Engineer: The target is a double zinc ribbon from Planctomycetota, possibly one domain of a larger protein. Its site is mostly loops, and the binder is a nanobody.

Target sequence: MLTIGTCRLCGAGPLGLRRCGVCRRVVVLCDECDAAWPTADTGVRPTYSIEGDMPCPGCRASLVSDGSGWATRDEALEASWDIPMDGLREVPANDPAPPLRGN

Starting binder: QVQLQESGGGSVQAGGSLKLSCAASGRTSSIIEIGWFRQAPGQDREFVATIFFLGVAFYADSVKGRFTISRDNAKNTGYLQMNSLKPEDTAVYYCAAKGLRRETPSRLYAYWGQGTQVTVSS

Predicted complex (target, then binder):
């Protein structure tokens, strides 16, 4: 995923560029704590849901629904982000662990 | 790996105050978020408040303006100040924590305390 830096809430997660599957906006999503921002200004209060449905800051649709994903470099360019594209780094996303075996 | 211990529960009359504590031990550097949940008899467990490592907090609507969550990272301890208590706040209160996803690959609270009873008399 393309990242702009480290999350200011949890202090650990990479801040990734996330494409909303419904409104098509590219937003910032922390891949650790699931907080989201409509722009690169993460100094403002984020959108966050304790239920883990990860509502888009623009349209409130889930950022993990079908059609959503980590933005490509082309999608970031189309979204007209003010951050220089050479300032974006690609990092591994946190993948979910395989389902635990139930007992 | 991480153990959570609640304290500060008890009985109080309506309008009173209590302060709950959640002391974390073990691999506490992996904790990114400390939260409080509550469960009354015959009801589902309900979210109360959560605080991120760097101090940003979120609250359930039912407690906004009355409860304040805080944390002391040097002591690995979270706090829930409960003011203007009502009989409907009567519940077992649980501390919970989210760990780093690299260590606990889940979007859910992985660590839970055993609970502390809060009783508010009318």
């Amino acid at each position: 995923m393309l990242t702009i830096g480290t999350c200011r809430l949890c202090g650990a997660g990479p801040l990734g560029l996330r494409r909303c599957g419904v409104c098509r906006r590219v937003v910032v999503l922390c891949d650790e704590c699931d907080a989201a921002w409509p722009t690169a200004d993460t100094g403002v209060r984020p959108t966050y849901s304790i239920e883990g449905d990860m509502p888009c800051p623009g349209c409130r649709a889930s950022l993990v629904s079908d059609g959503s994903g980590w933005a490509t470099r082309d999608e970031a360019l189309e979204a007209s982000w003010d951050i220089p594209m050479d300032g974006l780094r690609e990092v591994p996303a946190n993948d979910p662990a395989p389902p635990l075996r139930g007992n | 790996q991480v153990q959570l211990q609640e304290s500060g529960g008890g009985s109080v009359q309506a309008g009173g105050s209590l302060k709950l504590s959640c002391a974390a031990s073990g691999r506490t550097s992996s904790i990114i978020e400390i939260g409080w949940f509550r469960q009354a008899p015959g009801q589902d467990r309900e979210f109360v408040a959560t605080i991120f490592f760097l101090g940003v907090a979120f609250y359930a609507d039912s407690v906004k303006g009355r409860f304040t969550i805080s944390r002391d990272n040097a002591k690995n301890t979270g706090y829930l100040q409960m003011n203007s208590l009502k009989p409907e706040d009567t519940a077992v209160y649980y501390c919970a924590a989210k760990g780093l996803r690299r260590e606990t690959p889940s979007r859910l609270y992985a660590y839970w305390g055993q609970g502390t009873q809060v009783t508010v008399s009318s």

How do they meet?

Analyst: Nothing here is measured in a lab: structures and outcomes are both computed predictions. Numbering runs sequentially along each chain, not by an antibody scheme. The binder's CDR2 loop covers target Leu9 and Cys10 and reaches Tyr48, its framework rests against target Ile50, and CDR3 faces the target's acidic Asp31, Glu32 and Asp34. Each mutant is compared with the parent, meaning the best design so far.

Engineer: What does the binder swap p.Phe58Asp do to the strength of the complex?

Analyst: It is predicted to weaken it. In CDR2, Phe58 lies against target Leu9, Arg45, Pro46 and Tyr48. Aspartate forms a salt bridge with Arg45 and still touches Tyr48, but leaves Leu9 and Pro46. The charge pair apparently cannot replace the ring's broad coverage.

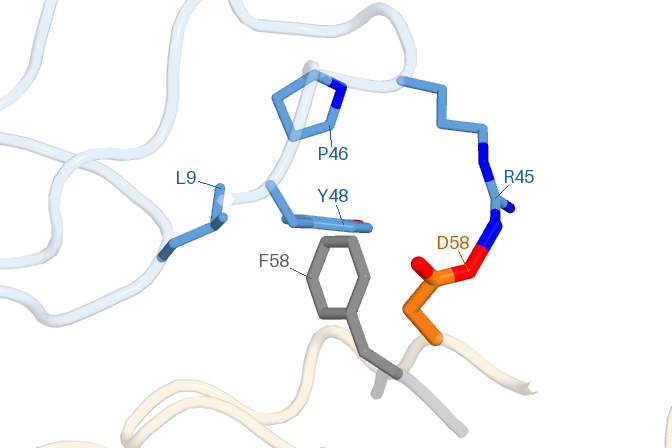
The p.Phe58Asp swap, with the old side chain gray, the new one orange, and target Leu9, Arg45, Pro46 and Tyr48 blue. These views use one predicted model apiece and draw its polar contacts as dashes; the text follows the consensus of the predictions, so the two can differ.

Engineer: Suppose p.Phe52Pro/p.Leu54Asp were introduced. What would happen to binding?

Analyst: It would be expected to weaken greatly. In the parent's CDR2, Phe52 contacts target Leu9, Cys10, Cys33 and Tyr48, while Leu54 covers target Arg8, Leu9 and Gly11 and shares a backbone hydrogen bond with Leu9. The mutant cannot be placed reliably, so lost hydrophobic packing is only an inference.

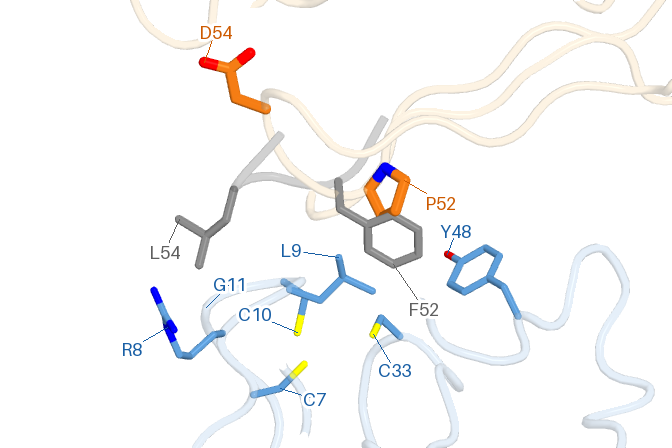
The p.Phe52Pro/p.Leu54Asp swaps with target Cys7 through Gly11, Cys33 and Tyr48.

Engineer: Briefly, p.Phe52Pro/p.Gly99Pro and binding?

Analyst: Predicted to impair it. Binder Pro52 keeps target Leu9 and Tyr48 but misses Cys10 and Cys33. Position 99 in CDR3 only grazes target Glu32, before and after. The missing ring is a plausible cause, though the swaps are not separated.

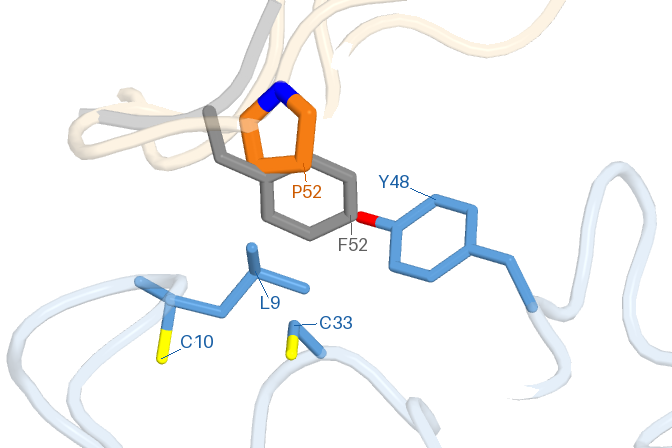
The p.Phe52Pro swap with target Leu9, Cys10, Cys33 and Tyr48.

Engineer: What does p.Lys98Met do to the complex?

Analyst: It weakens it, by prediction. Lys98 in CDR3 hydrogen-bonds to target Tyr48, whereas methionine, similar in length but uncharged, finds no lasting partner. This position seems to prefer a side chain that donates hydrogen bonds.

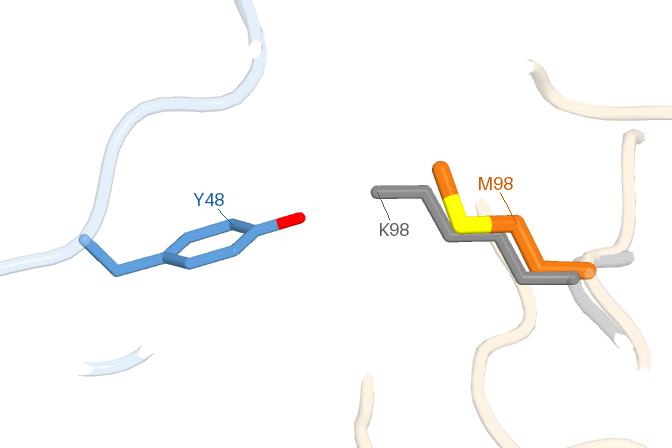
The p.Lys98Met swap with target Tyr48.

Engineer: Suppose the binder carried p.Arg107Gln. What would happen?

Analyst: Little change in binding is expected, so the parent stays. Arg107 in CDR3 forms a salt bridge with target Asp34 and touches Met54. Glutamine gives these up, while binder Leu108 gains contact with target Gly52. That salt bridge looks dispensable.

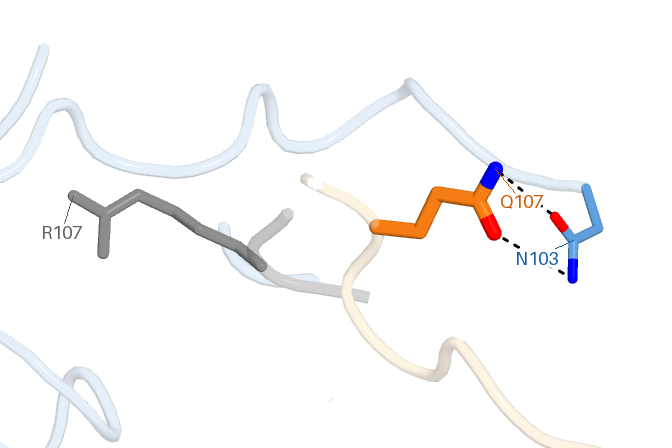
The p.Arg107Gln swap, with the old binder laid onto the new pose and target Asn103 drawn.

Engineer: Briefly, p.Arg101Lys and binding?

Analyst: Predicted to improve it, and this mutant becomes the parent. In CDR3, lysine keeps arginine's salt bridge to target Asp34, its hydrogen bond to the Asp31 backbone and its packing against Glu32. It drops the salt bridge to target Asp31 and the bond to the Glu32 backbone, so the contacts do not explain the gain.

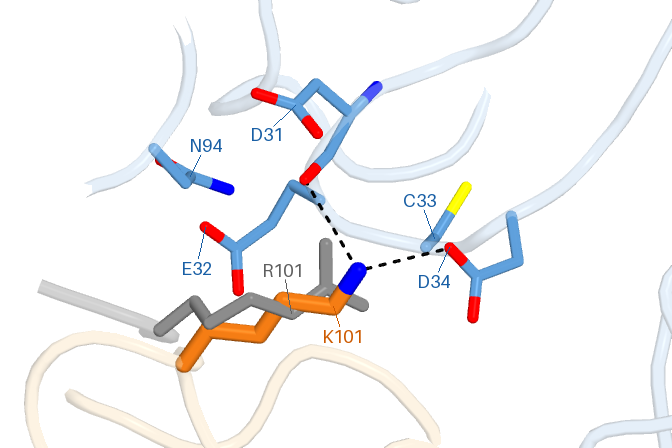
The p.Arg101Lys swap with target Asp31 through Asp34 and Asn94.

Engineer: What does p.Phe52Gly/p.Leu54Ile/p.Leu100Phe do to the strength of the complex?

Analyst: It sharply lowers the predicted strength, leaving no trustworthy pose. Glycine removes the ring that meets target Leu9 and Cys33, isoleucine moves a branch next to the backbone that pairs with Leu9, and phenylalanine adds bulk where CDR3 touches target Glu32. Any of these could contribute.

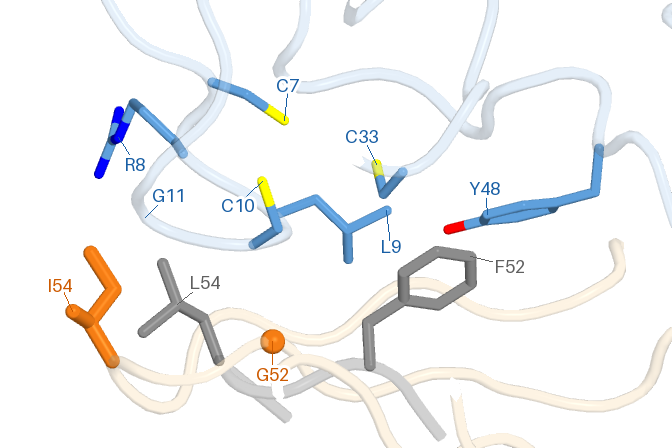
The p.Phe52Gly/p.Leu54Ile swaps with target Cys7 through Gly11, Cys33 and Tyr48.

Engineer: Suppose p.Ala57Ile/p.Phe58Arg were introduced. How would binding respond?

Analyst: It would be expected to fall steeply. Position 57 in CDR2 loses its backbone hydrogen bond to target Arg45. Binder Arg58 touches target Tyr48 and Ile50, but abandons Leu9 and Pro46 and brings positive charge close to Arg45. Repulsion may compound the lost packing.

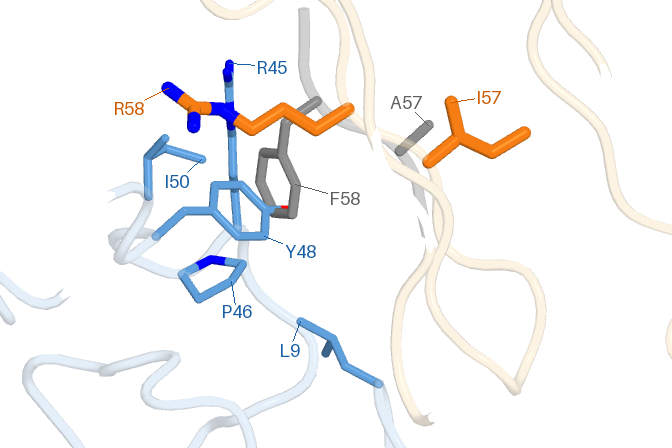
The p.Ala57Ile/p.Phe58Arg swaps with target Leu9, Arg45, Pro46, Tyr48 and Ile50.

Engineer: In short, p.Ile32Val/p.Leu100Ile and binding?

Analyst: Impaired, as modelled. Ile32 in CDR1 sits against target Glu32 and Cys33, which the shorter valine hardly reaches. Binder position 100 keeps its contact with target Glu32. That hints at a need for reach in CDR1, without ruling out the other swap.

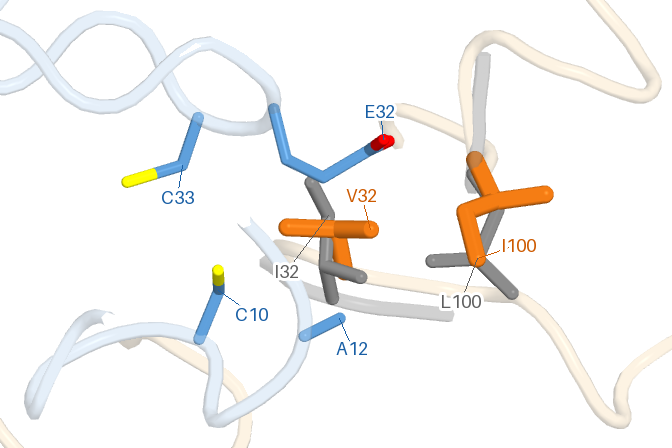
The p.Ile32Val/p.Leu100Ile swaps with target Cys10, Ala12, Glu32 and Cys33.

Engineer: What does p.Lys101Leu/p.Pro105Leu do to the complex?

Analyst: Nothing notable is predicted, and neither swap is kept. Binder Leu101 loses the salt bridge to target Asp34, but retains its backbone bond to Glu32 and touches Asn94. Position 105, also in CDR3, makes no stable contact either way. Binder Arg107 gains a salt bridge with target Asp31, which may compensate.

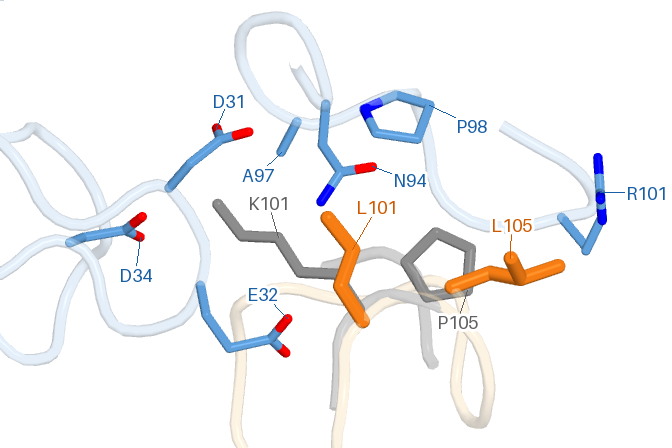
The p.Lys101Leu/p.Pro105Leu swaps with target residues including Asp31, Glu32, Asp34 and Asn94.

Engineer: Suppose the swaps were p.Phe52Leu/p.Phe58Val/p.Lys101Ala. What then?

Analyst: Predicted binding would be far weaker, with no dependable arrangement of the complex. The binder loses both rings flanking target Leu9, along with the charge paired with target Asp34. Smaller hydrophobic side chains may not fill the space, but the individual effects are unresolved.

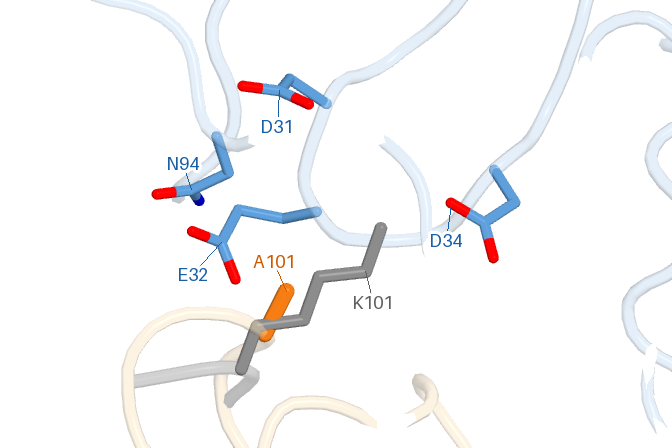
The p.Lys101Ala swap with target Asp31, Glu32, Asp34 and Asn94.

Engineer: Briefly, p.Ile32Asn/p.Leu54Met and binding?

Analyst: Computed to impair it. Binder Met54 preserves leucine's contacts from target Arg8 to Gly11, including the backbone bond. The binder's polar Asn32 only brushes target Cys10, Glu32 and Cys33. As with valine, looser CDR1 packing is a possible cause, again not isolated.

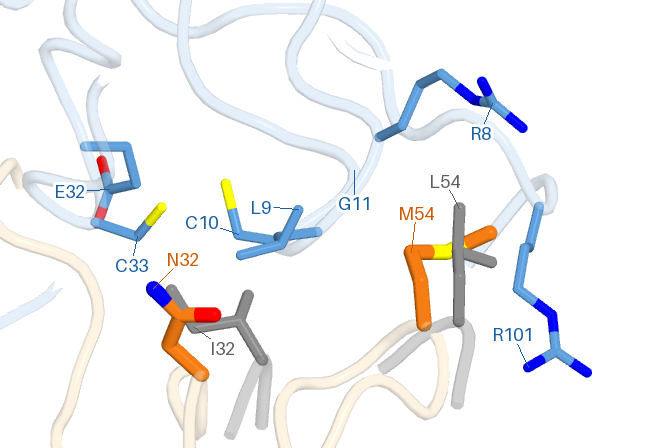
The p.Ile32Asn/p.Leu54Met swaps with target residues including Arg8 through Gly11, Glu32 and Cys33.

Engineer: What does p.Glu33Ile/p.Lys98Arg/p.Leu108Phe do to the strength of the complex?

Analyst: It is predicted to strengthen it, and all three swaps enter the parent. In CDR1, Glu33 has no consistent partner by this stage, whereas isoleucine settles against target Cys33. In CDR3, Arg98 trades lysine's current hydrogen bond, to the target Ser49 backbone, for one to the Glu32 backbone. It also forms a salt bridge with target Asp34, which binder Arg107 releases. Binder Phe108 keeps target Glu51 and extends to Gly52. Added packing and less negative charge near an acidic patch could both help, but the credit belongs to the set.

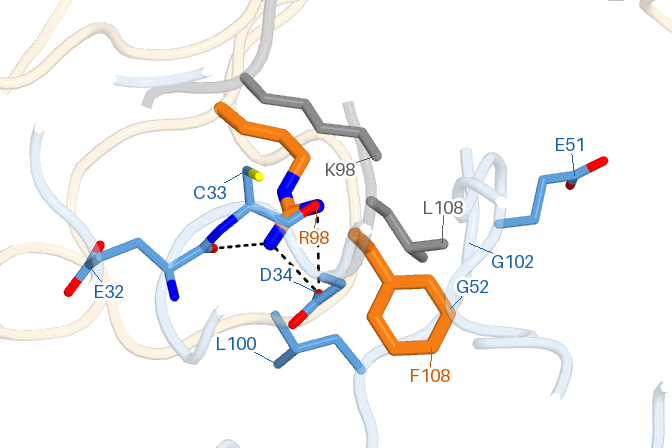
The p.Lys98Arg/p.Leu108Phe swaps with target residues including Glu32, Cys33, Asp34, Glu51 and Gly52.

Engineer: Suppose p.Ile33Pro were introduced. What would happen to binding?

Analyst: A large drop is predicted. This CDR1 position loses its contact with target Cys33. Since the earlier glutamate also lacks that contact, proline may do further harm by constraining the backbone and removing its amide hydrogen.

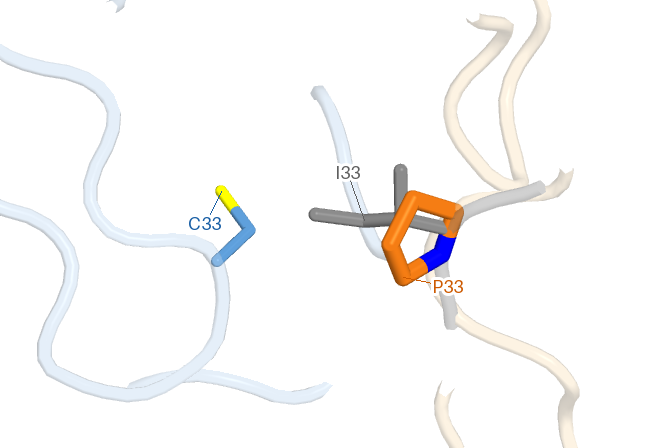
The p.Ile33Pro swap with target Cys33.

Engineer: Briefly, p.Phe58Tyr and binding?

Analyst: No appreciable predicted effect, so phenylalanine stays. Tyrosine covers the same target residues, Leu9, Arg45, Pro46 and Tyr48. Set beside the aspartate result, this suggests the aromatic ring is what matters.

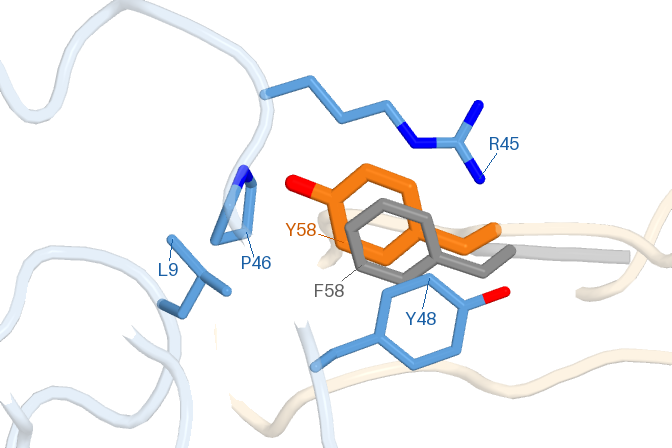
The p.Phe58Tyr swap with target Leu9, Arg45, Pro46 and Tyr48.

Engineer: What does p.Leu54Gly/p.Lys101Arg/p.Ser106Thr do to the complex?

Analyst: It greatly weakens the modelled complex. Binder Gly54 keeps the backbone bond to target Leu9 but loses the packing from Arg8 to Gly11. Binder Arg101 restores a residue already disfavored, despite its salt bridge to target Asp31, and CDR3 position 106 stays disengaged. Elsewhere, binder Ile33, Thr50 and Phe58 come away from target Cys33, Tyr48 and Leu9 respectively, suggesting a wider loosening.

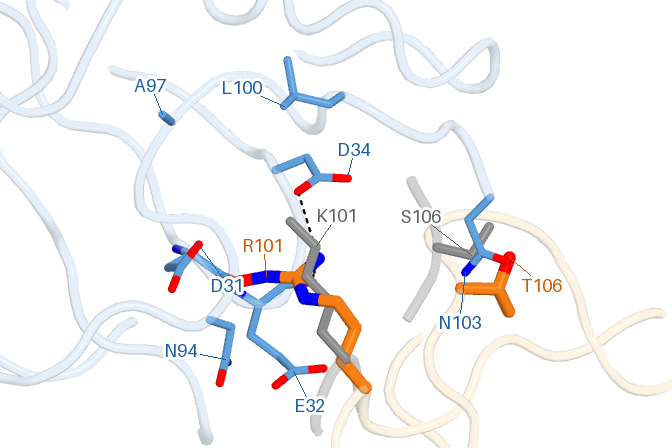
The p.Lys101Arg/p.Ser106Thr swaps with target residues including Asp31, Glu32, Asp34 and Asn94.

Engineer: Suppose the binder carried p.Val56Pro/p.Gly99Pro. How would it bind?

Analyst: It would be expected to bind better, and both swaps are carried forward. Pro56 in CDR2 touches target Leu9 as valine does, while Pro99 in CDR3 has no persistent contact. Binder Lys101 gains a salt bridge with target Asp95. The prolines may steady useful loop shapes, though neither is tested alone.

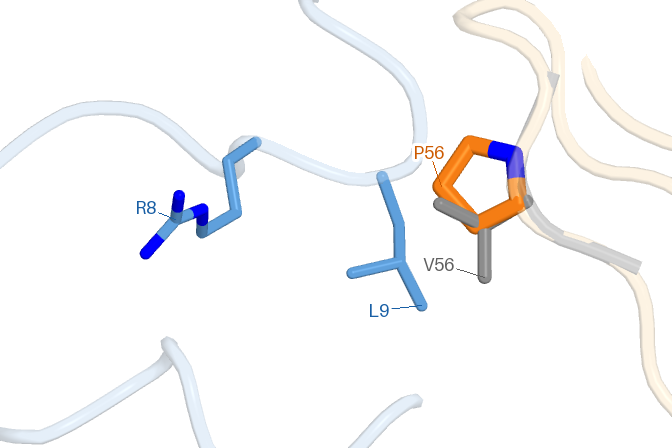
The p.Val56Pro swap with target Arg8 and Leu9.

Engineer: Briefly, p.Arg102Asn and binding?

Analyst: Essentially no predicted change, so the parent stays. This CDR3 position loses its salt bridge to target Glu32. Nearby contacts rearrange, with binder Lys101 switching a salt bridge from target Asp95 to Asp31. The acidic patch seems to offer alternative pairings.

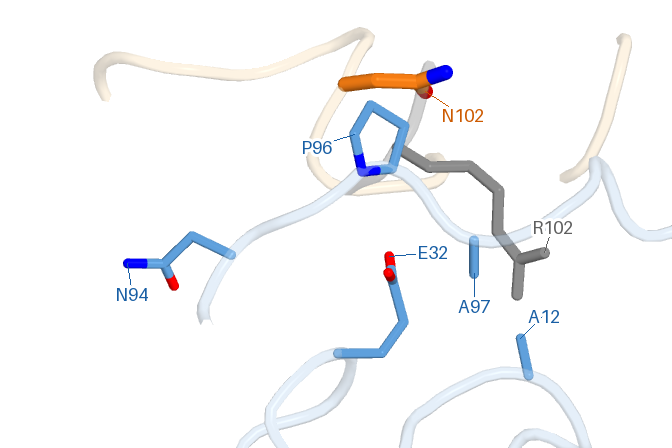
The p.Arg102Asn swap with target Ala12, Glu32, Asn94, Pro96 and Ala97.

Engineer: Which design comes out best overall?

Analyst: The one carrying p.Glu33Ile/p.Val56Pro/p.Lys98Arg/p.Gly99Pro/p.Arg101Lys/p.Leu108Phe. It is predicted to bind far better than the start, with a confidently modelled interface.

Final binder: QVQLQESGGGSVQAGGSLKLSCAASGRTSSIIIIGWFRQAPGQDREFVATIFFLGPAFYADSVKGRFTISRDNAKNTGYLQMNSLKPEDTAVYYCAARPLKRETPSRFYAYWGQGTQVTVSS

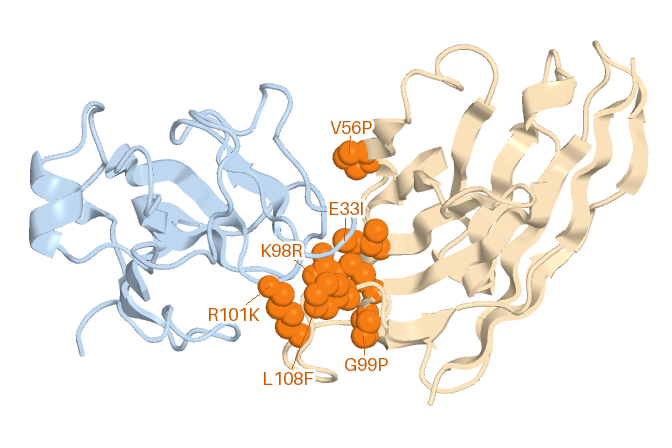
The whole final complex, with the target pale blue, the binder pale orange and side chains that differ from the start as orange spheres.

Engineer: So what does this target want from a binder?

Analyst: The predictions favor a hydrophobic CDR2 around target Leu9: phenylalanine at binder position 52, a leucine-sized side chain at 54, and phenylalanine or tyrosine at 58. Isoleucines at binder positions 32 and 33 meet target Cys33, while framework Phe37 and Phe47, never varied, cover target Ile50.

In CDR3, they favor Arg98 and Lys101 facing the acidic patch around target Asp34, with binder Phe108 against target Glu51 and Gly52. Extra salt bridges are no guarantee, since those from binder positions 102 and 107 can go at little predicted cost.

Proline is favored at binder positions 56 and 99 together, but disfavored at 33 and in the mutants carrying it at 52. The predictions also argue against charge at 58, methionine at 98 and smaller side chains at 32, 52 or 54, although that last advice rests on combined swaps.